# Shaping a nanobody against an Lrp/AsnC ligand binding domain

The target was an Lrp/AsnC ligand binding domain-containing protein from the Terrabacteria group, possibly just one domain of it. Its site combined a helix, neighbouring strands and nearby loops.

Target sequence: PRRPVFHDASRAQHLLAEESVPGGGIEAFVDVRLRPAEDSDDFLAWSSTDTTIDDAVHVTGPYDYLLHIRVCDTADLDRLLRRLKTSAEAAQTQTRIALRSR

Starting nanobody: QVQLVESGGGLVQPGGSLRLSCVDSRSILGDYINNWYRQAPGKERELVAALDTEGNAVYADSVKGRFTISRDNAKNTVYLQMRDLKPEDTAVYYCNLLSDGYDGESPWGQGTQVTVSS

Computed backbone of the complex, before any changes:
Amino acid sequence: PRRPVFHDASRAQHLLAEESVPGGGIEAFVDVRLRPAEDSDDFLAWSSTDTTIDDAVHVTGPYDYLLHIRVCDTADLDRLLRRLKTSAEAAQTQTRIALRSR
Amino acid sequence: QVQLVESGGGLVQPGGSLRLSCVDSRSILGDYINNWYRQAPGKERELVAALDTEGNAVYADSVKGRFTISRDNAKNTVYLQMRDLKPEDTAVYYCNLLSDGYDGESPWGQGTQVTVSS
Repeated sequence: PRRPVFHDASRAQHLLAEESVPGGGIEAFVDVRLRPAEDSDDFLAWSSTDTTIDDAVHVTGPYDYLLHIRVCDTADLDRLLRRLKTSAEAAQTQTRIALRSR
Repeated sequence: QVQLVESGGGLVQPGGSLRLSCVDSRSILGDYINNWYRQAPGKERELVAALDTEGNAVYADSVKGRFTISRDNAKNTVYLQMRDLKPEDTAVYYCNLLSDGYDGESPWGQGTQVTVSS
């Protein structure tokens, strides 16, 4: 099942803040550096099929992509990071937990 | 090469507390996300707590409100403070790094045994 779509930014922020209870999910940003031979179009195609990845942005600096992810719990977080290494051929990842703040 | 050493486990009564420690002999813990996993006999290893480089933490639902992960960069040590321990918390506890991009298995230490029984 899909998560609700929030189109009202003010309402969406309020609802997200009220979901701080257990089981409210984990939002994070993940820097990804691909292996040198990896095709960036293949990575974007892969990322678009993964329902836990809200957005993938090509960035400057030592990493290639910045992912915005949402997962249900720590088990889902662990599985996503493993998929990045094994299926998307990420050479390195670095995860920062998103704060649910205004 | 990263080598993480877990300690602080032991036998404790239900409702008790323990603090686990994870020390990196190579002094790189502050550069990476630090995690605690646990594995009970016959079960898969599960991620119970993760701490990012800014000090923000997430927890498995089964331990939220009872466990606290923290880091002391001066000592190159990550802690897991466990309170209100329950028999289902019995497991070998391991620390590890989320940002390890190595294609093989992430390096795992020996772990530290936590046993909760009356």

The structures and binding effects described here were computed, not observed. Numbering runs sequentially along each chain, without an antibody scheme. Mutated residues belong to the binder, and the partners they touch belong to the target.

## CDR2 and the strand around Ile97

Trial 1 put isoleucine in place of Thr53 and glycine in place of both Glu54 and Asn56. Thr53 had grazed Gln94 and Arg96, Glu54 had no steady partner, and Asn56 had rested against Ile97 and Leu99. The variant was predicted to bind more tightly than the start and became the current lead. Ile53 and Gly56 made only light contact, but binder Asp100 now met target Thr95. Perhaps the glycines let the loop settle differently.

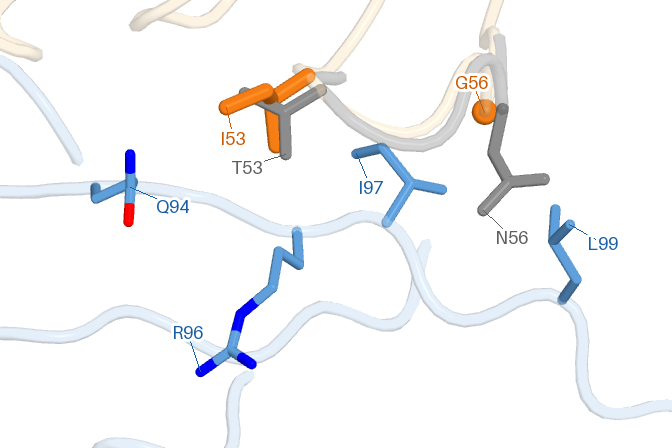
Binder Gly56 and Ile53 near target Gln94, Arg96, Ile97 and Leu99, with old side chains gray, new ones orange and target residues blue. In every panel, a dashed line is a polar contact in that particular model; the description keeps to bonds found in a majority of the models.

Trial 2 placed alanine at Val58, which had nestled among Ile26, Thr74 and Ile97, and asparagine at Tyr59, which had brushed Thr74. The pair was a large predicted loss. No reliable complex emerged, possibly because alanine underfilled that largely hydrophobic patch.

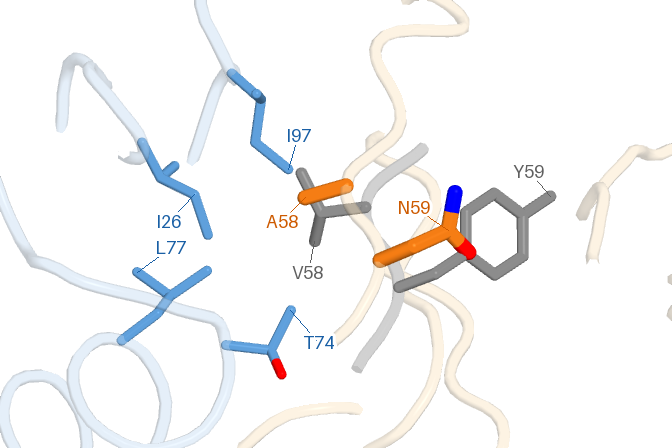
Binder Ala58 and Asn59 with target Ile26, Thr74, Leu77 and Ile97.

Trial 3 combined leucine in place of Val58, tyrosine in place of Leu98 and aspartate in place of Ser99. In CDR3, Leu98 had lain against Asp78 and Leu81, while Ser99 had touched Leu81 and Lys85, hydrogen-bonding to the latter through its backbone. Modelled binding worsened sharply. The binder found no dependable position, and with several contact residues changed, none could be singled out.

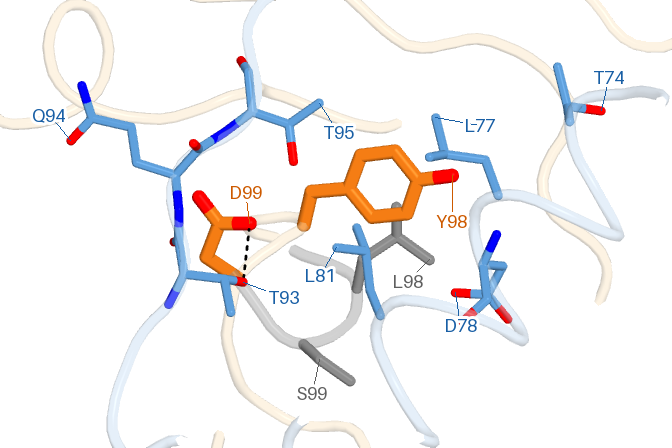
Binder Asp99 and Tyr98 near target Asp78, Leu81 and Thr95.

## CDR3 beside Lys85

Trial 4 again put asparagine in place of Tyr59, beside Thr74, now with aspartate in place of Tyr102, whose backbone had hydrogen-bonded to Lys85. This variant was expected to bind far less tightly than the current lead. Its placement was uncertain; a small charged group may have been a poor substitute for the ring at 102.

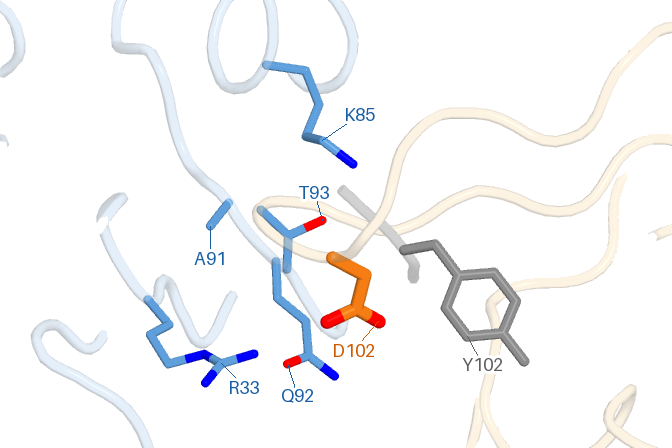
Binder Asp102, laid onto the earlier design's pose, near target Lys85, Ala91 and Gln92.

Trial 5 paired alanine in place of Val58 with glycine in place of Ser99, trimming side chains that had faced the Ile97 patch and the helix, respectively. The prediction was a heavy loss, without a credible bound arrangement. Both alanine-58 variants had now fared badly, suggesting that this position needed more bulk.

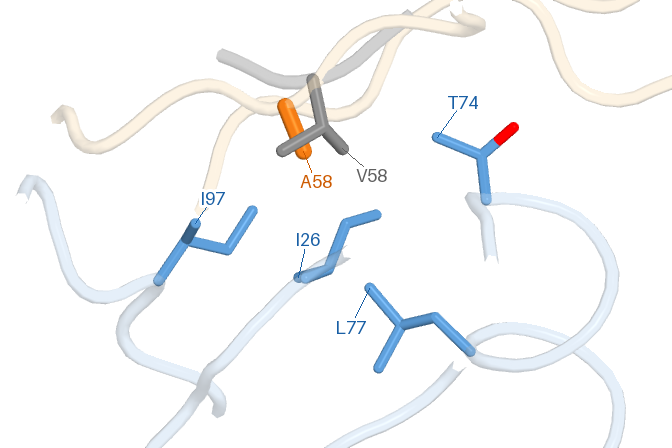
Binder Ala58 among target Ile26, Thr74, Leu77 and Ile97.

Trial 6 introduced phenylalanine in place of Tyr102 and isoleucine in place of Gly104. Both old residues had met Lys85, Gly104 only faintly. Computed binding worsened. Phe102 leaned against Lys85 without the backbone hydrogen bond, Ile104 found no steady partner, and binder Asp100 lost hold of target Gln94 and Thr95. Replacing the flexible glycine may have distorted CDR3.

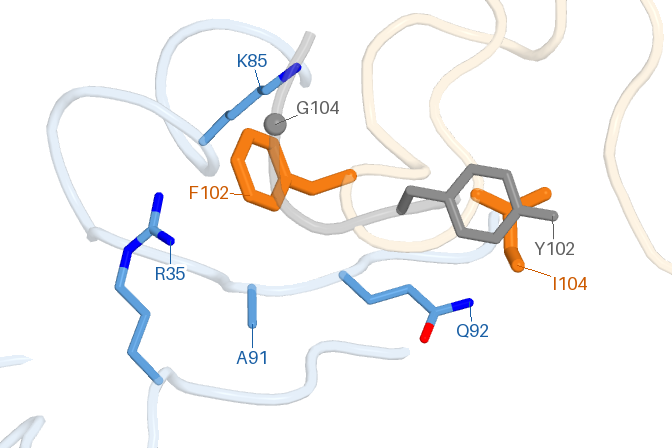
Binder Phe102 and Ile104 near target Arg35, Lys85, Ala91 and Gln92.

## Thr95 and the surrounding surface

Trial 7 put leucine in place of CDR1's Ile33, which had rested on Thr95, and asparagine in place of Tyr59, at the edge of Thr74. The variant was predicted to bind more tightly and became the current lead. Both contacts persisted; binder Tyr32 gained a hydrogen bond to target Gln92, while binder Asp100 left Thr95. Leucine's different branching may have seated CDR1 better. Asn59 was evidently tolerable, shifting suspicion onto its companions in trials 2 and 4.

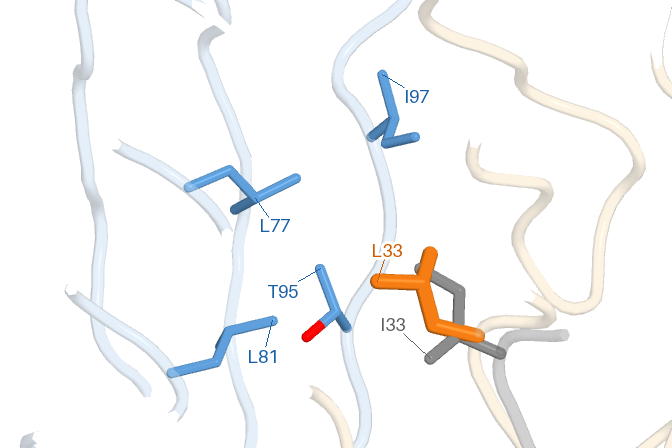
Binder Leu33 with target Leu77, Leu81, Thr95 and Ile97.

Trial 8 tested serine in place of Leu33, on Thr95, and tryptophan in place of Gly56, which had skimmed Ile97 and Leu99. These amounted to a large predicted loss. The model could not place the binder reliably. Serine removed hydrophobic surface and tryptophan may have crowded CDR2; either could have been responsible.

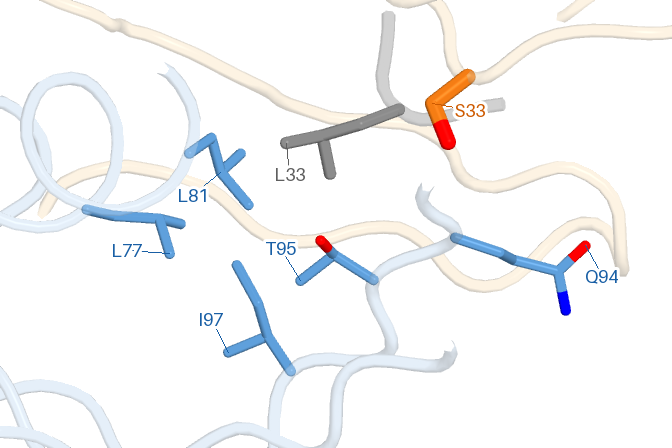
Binder Ser33 near target Leu77, Leu81, Thr95 and Ile97.

Trial 9 brought alanine in place of Leu33, arginine in place of Leu98 and tyrosine in place of Asp103. The leucines had contacted Thr95 and Arg82, respectively, and Asp103 had formed a salt bridge with Arg35. Modelled binding fell steeply, leaving no trustworthy complex. Lost packing, a positive charge near Arg82 and removal of the salt bridge were all plausible causes.

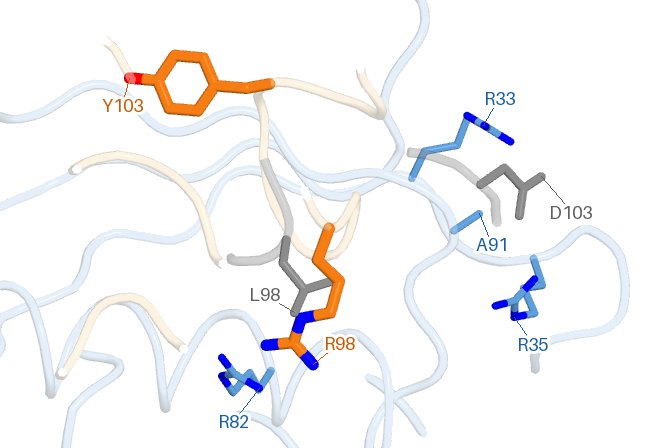
Binder Arg98 and Tyr103 with target Arg33, Arg35, Arg82 and Ala91.

Trial 10 used histidine in place of Asp52 and aspartate in place of Tyr102. Asp52 had lain against Arg96 and Ile97, hydrogen-bonding to the Ile97 backbone; Tyr102 now only brushed Lys85 and Ala91. The variant was expected to bind much more weakly. No convincing pose formed. Histidine may have disrupted the hydrogen bond, although Asp102 had accompanied such a result before.

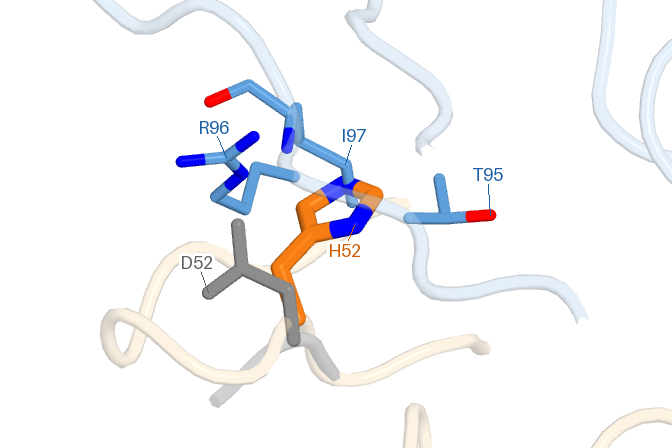
Binder His52, laid onto the earlier design's pose, beside target Thr95, Arg96 and Ile97.

Trial 11 put arginine in place of Asn59 and tyrosine in place of Ser99, residues then in slight contact with Thr74 and Leu81, respectively. The pair was a non-event for predicted binding, so the current lead stayed. In a shifted pose, Arg59 formed a salt bridge with Glu19, Tyr99 covered Leu81, Arg82 and Lys85, and binder Asp100 regained Thr95. These contacts did not explain the unchanged outcome.

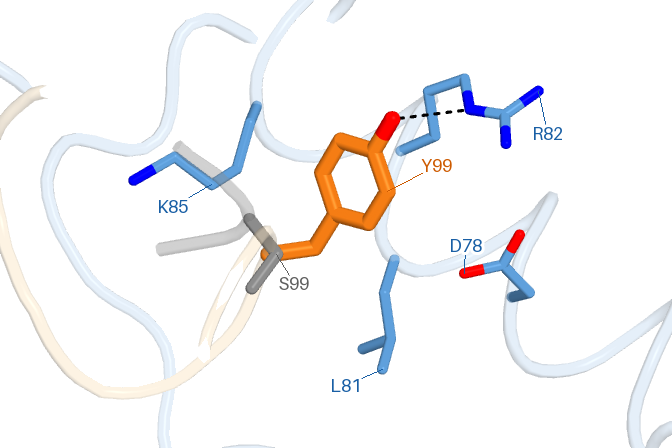
Binder Tyr99 beside target Asp78, Leu81, Arg82 and Lys85.

Trial 12 placed tyrosine at Leu33, over Thr95, and serine at Asp52, the hydrogen-bond partner of the Ile97 backbone. Computed binding worsened greatly. The bound geometry was unresolved: tyrosine may have been too large, or serine too short to reach the strand.

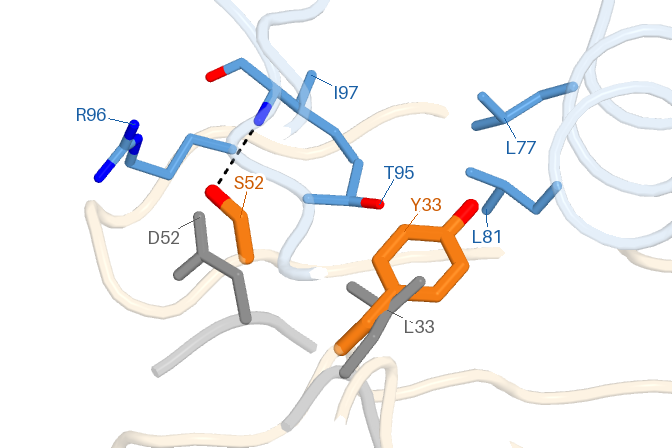
Binder Tyr33 and Ser52 near target Leu81, Thr95, Arg96 and Ile97.

## The rim of the site

Trial 13 introduced asparagine in place of Gly101, which had shared a backbone-to-backbone hydrogen bond with Thr93, and phenylalanine in place of Tyr102, lightly touching Lys85 and Ala91. The variant was predicted to bind more tightly and became the current lead. The pose shifted, bringing Phe102 against Ala91 and binder Ile53 against target Gln94. Asn101 had no steady partner, and binder Tyr32 lost its hydrogen bond to Gln92. Better nonpolar packing may have outweighed the lost bonds, but Phe102 had also appeared in trial 6, so context probably mattered.

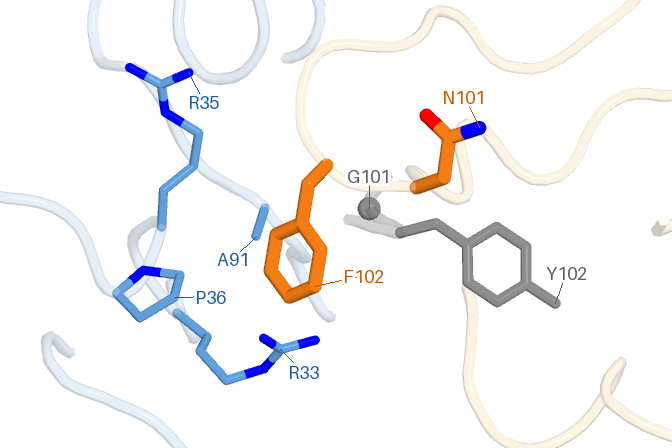
Binder Phe102 and Asn101 near target Arg33, Arg35, Pro36 and Ala91, with the old binder laid onto the new pose.

Trial 14 put histidine in place of Gly56, at the fringe of Ile97 and Leu99, and aspartate in place of Gly104, which had grazed Lys85. This was a predicted loss. The binder moved, with His56 meeting Leu99 and Asp104 lacking a steady partner. Losing glycine's backbone freedom in either loop may have been costly.

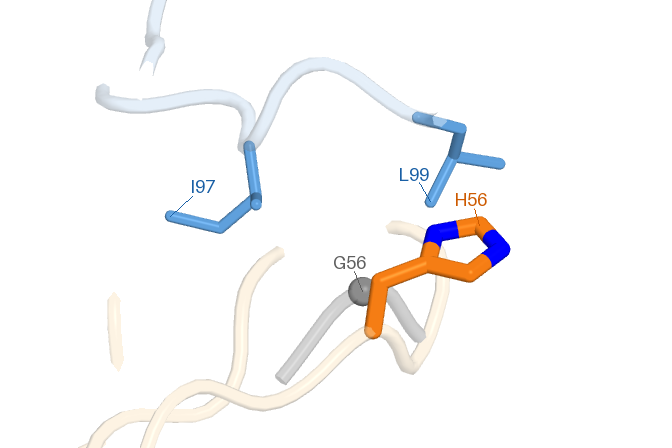
Binder His56 beside target Ile97 and Leu99.

Trial 15 combined tyrosine in place of Asp31, whose backbone had hydrogen-bonded to Gln94, with leucine in place of Val58, amid Ile26, Thr74 and Ile97. Modelled binding declined. In the altered pose, Tyr31 merely brushed Gln94, and Leu58 kept Ile26 and Ile97 but lost Thr74. Leucine may have fitted the patch less snugly, though the missing hydrogen bond could also account for it.

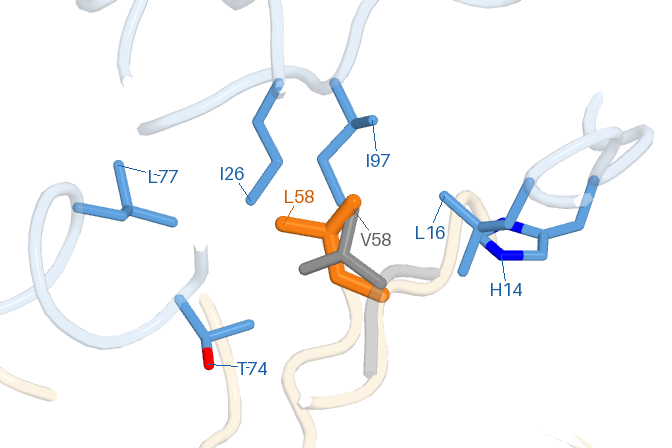
Binder Leu58 near target Ile26, Thr74 and Ile97, with the old binder laid onto the new pose.

Trial 16 put alanine in place of Gly104, just touching Lys85, and arginine in place of Glu105, which had no steady partner. The variant was expected to bind less tightly. Neither new residue engaged the target, and the pose shifted, costing binder Asp31, Tyr32 and Phe102 their contacts with target Gln94, Gln92 and Ala91. An indirect change in loop shape seemed likely.

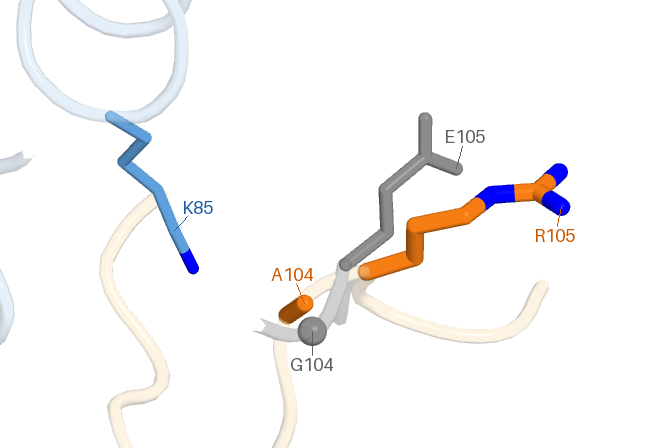
Binder Arg105 and Ala104 near target Lys85.

## What the target wants from a binder

The best design came from trial 13 and carried the mutations of trials 1, 7 and 13. It was predicted to bind far better than the start, with a confidently modelled interface.

Final nanobody: QVQLVESGGGLVQPGGSLRLSCVDSRSILGDYLNNWYRQAPGKERELVAALDIGGGAVNADSVKGRFTISRDNAKNTVYLQMRDLKPEDTAVYYCNLLSDNFDGESPWGQGTQVTVSS

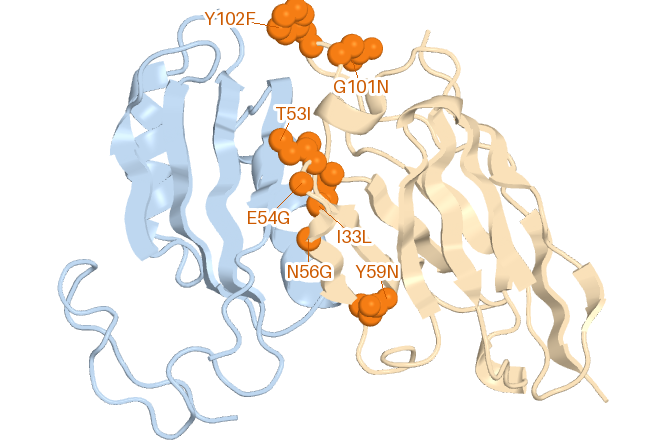
The whole final complex, with the target pale blue, the binder pale orange and side chains that differ from the start as orange spheres.

The predictions favored moderately sized aliphatic side chains at the centre: binder Leu33 on target Thr95, and binder Val58 among target Ile26, Thr74 and Ile97. Around them, binder Ile53 and Phe102 supplied nonpolar packing against target Gln94 and Ala91.

They also favored keeping the binder's polar anchors: Asp52 to the target's Ile97 backbone, Asp103 to Arg35, the Asp31 backbone to Gln94, and Ser106 to Lys85. Framework Tyr37 and Leu47, never varied, held the target's helix at Asp78 and Thr74.

Because mutations always came in combinations, individual preferences remained inferences. On that basis, the predictions argued against small or aromatic residues at binder position 33, alanine or leucine at 58, aspartate at 102, and replacing Asp52, Gly56 or Gly104.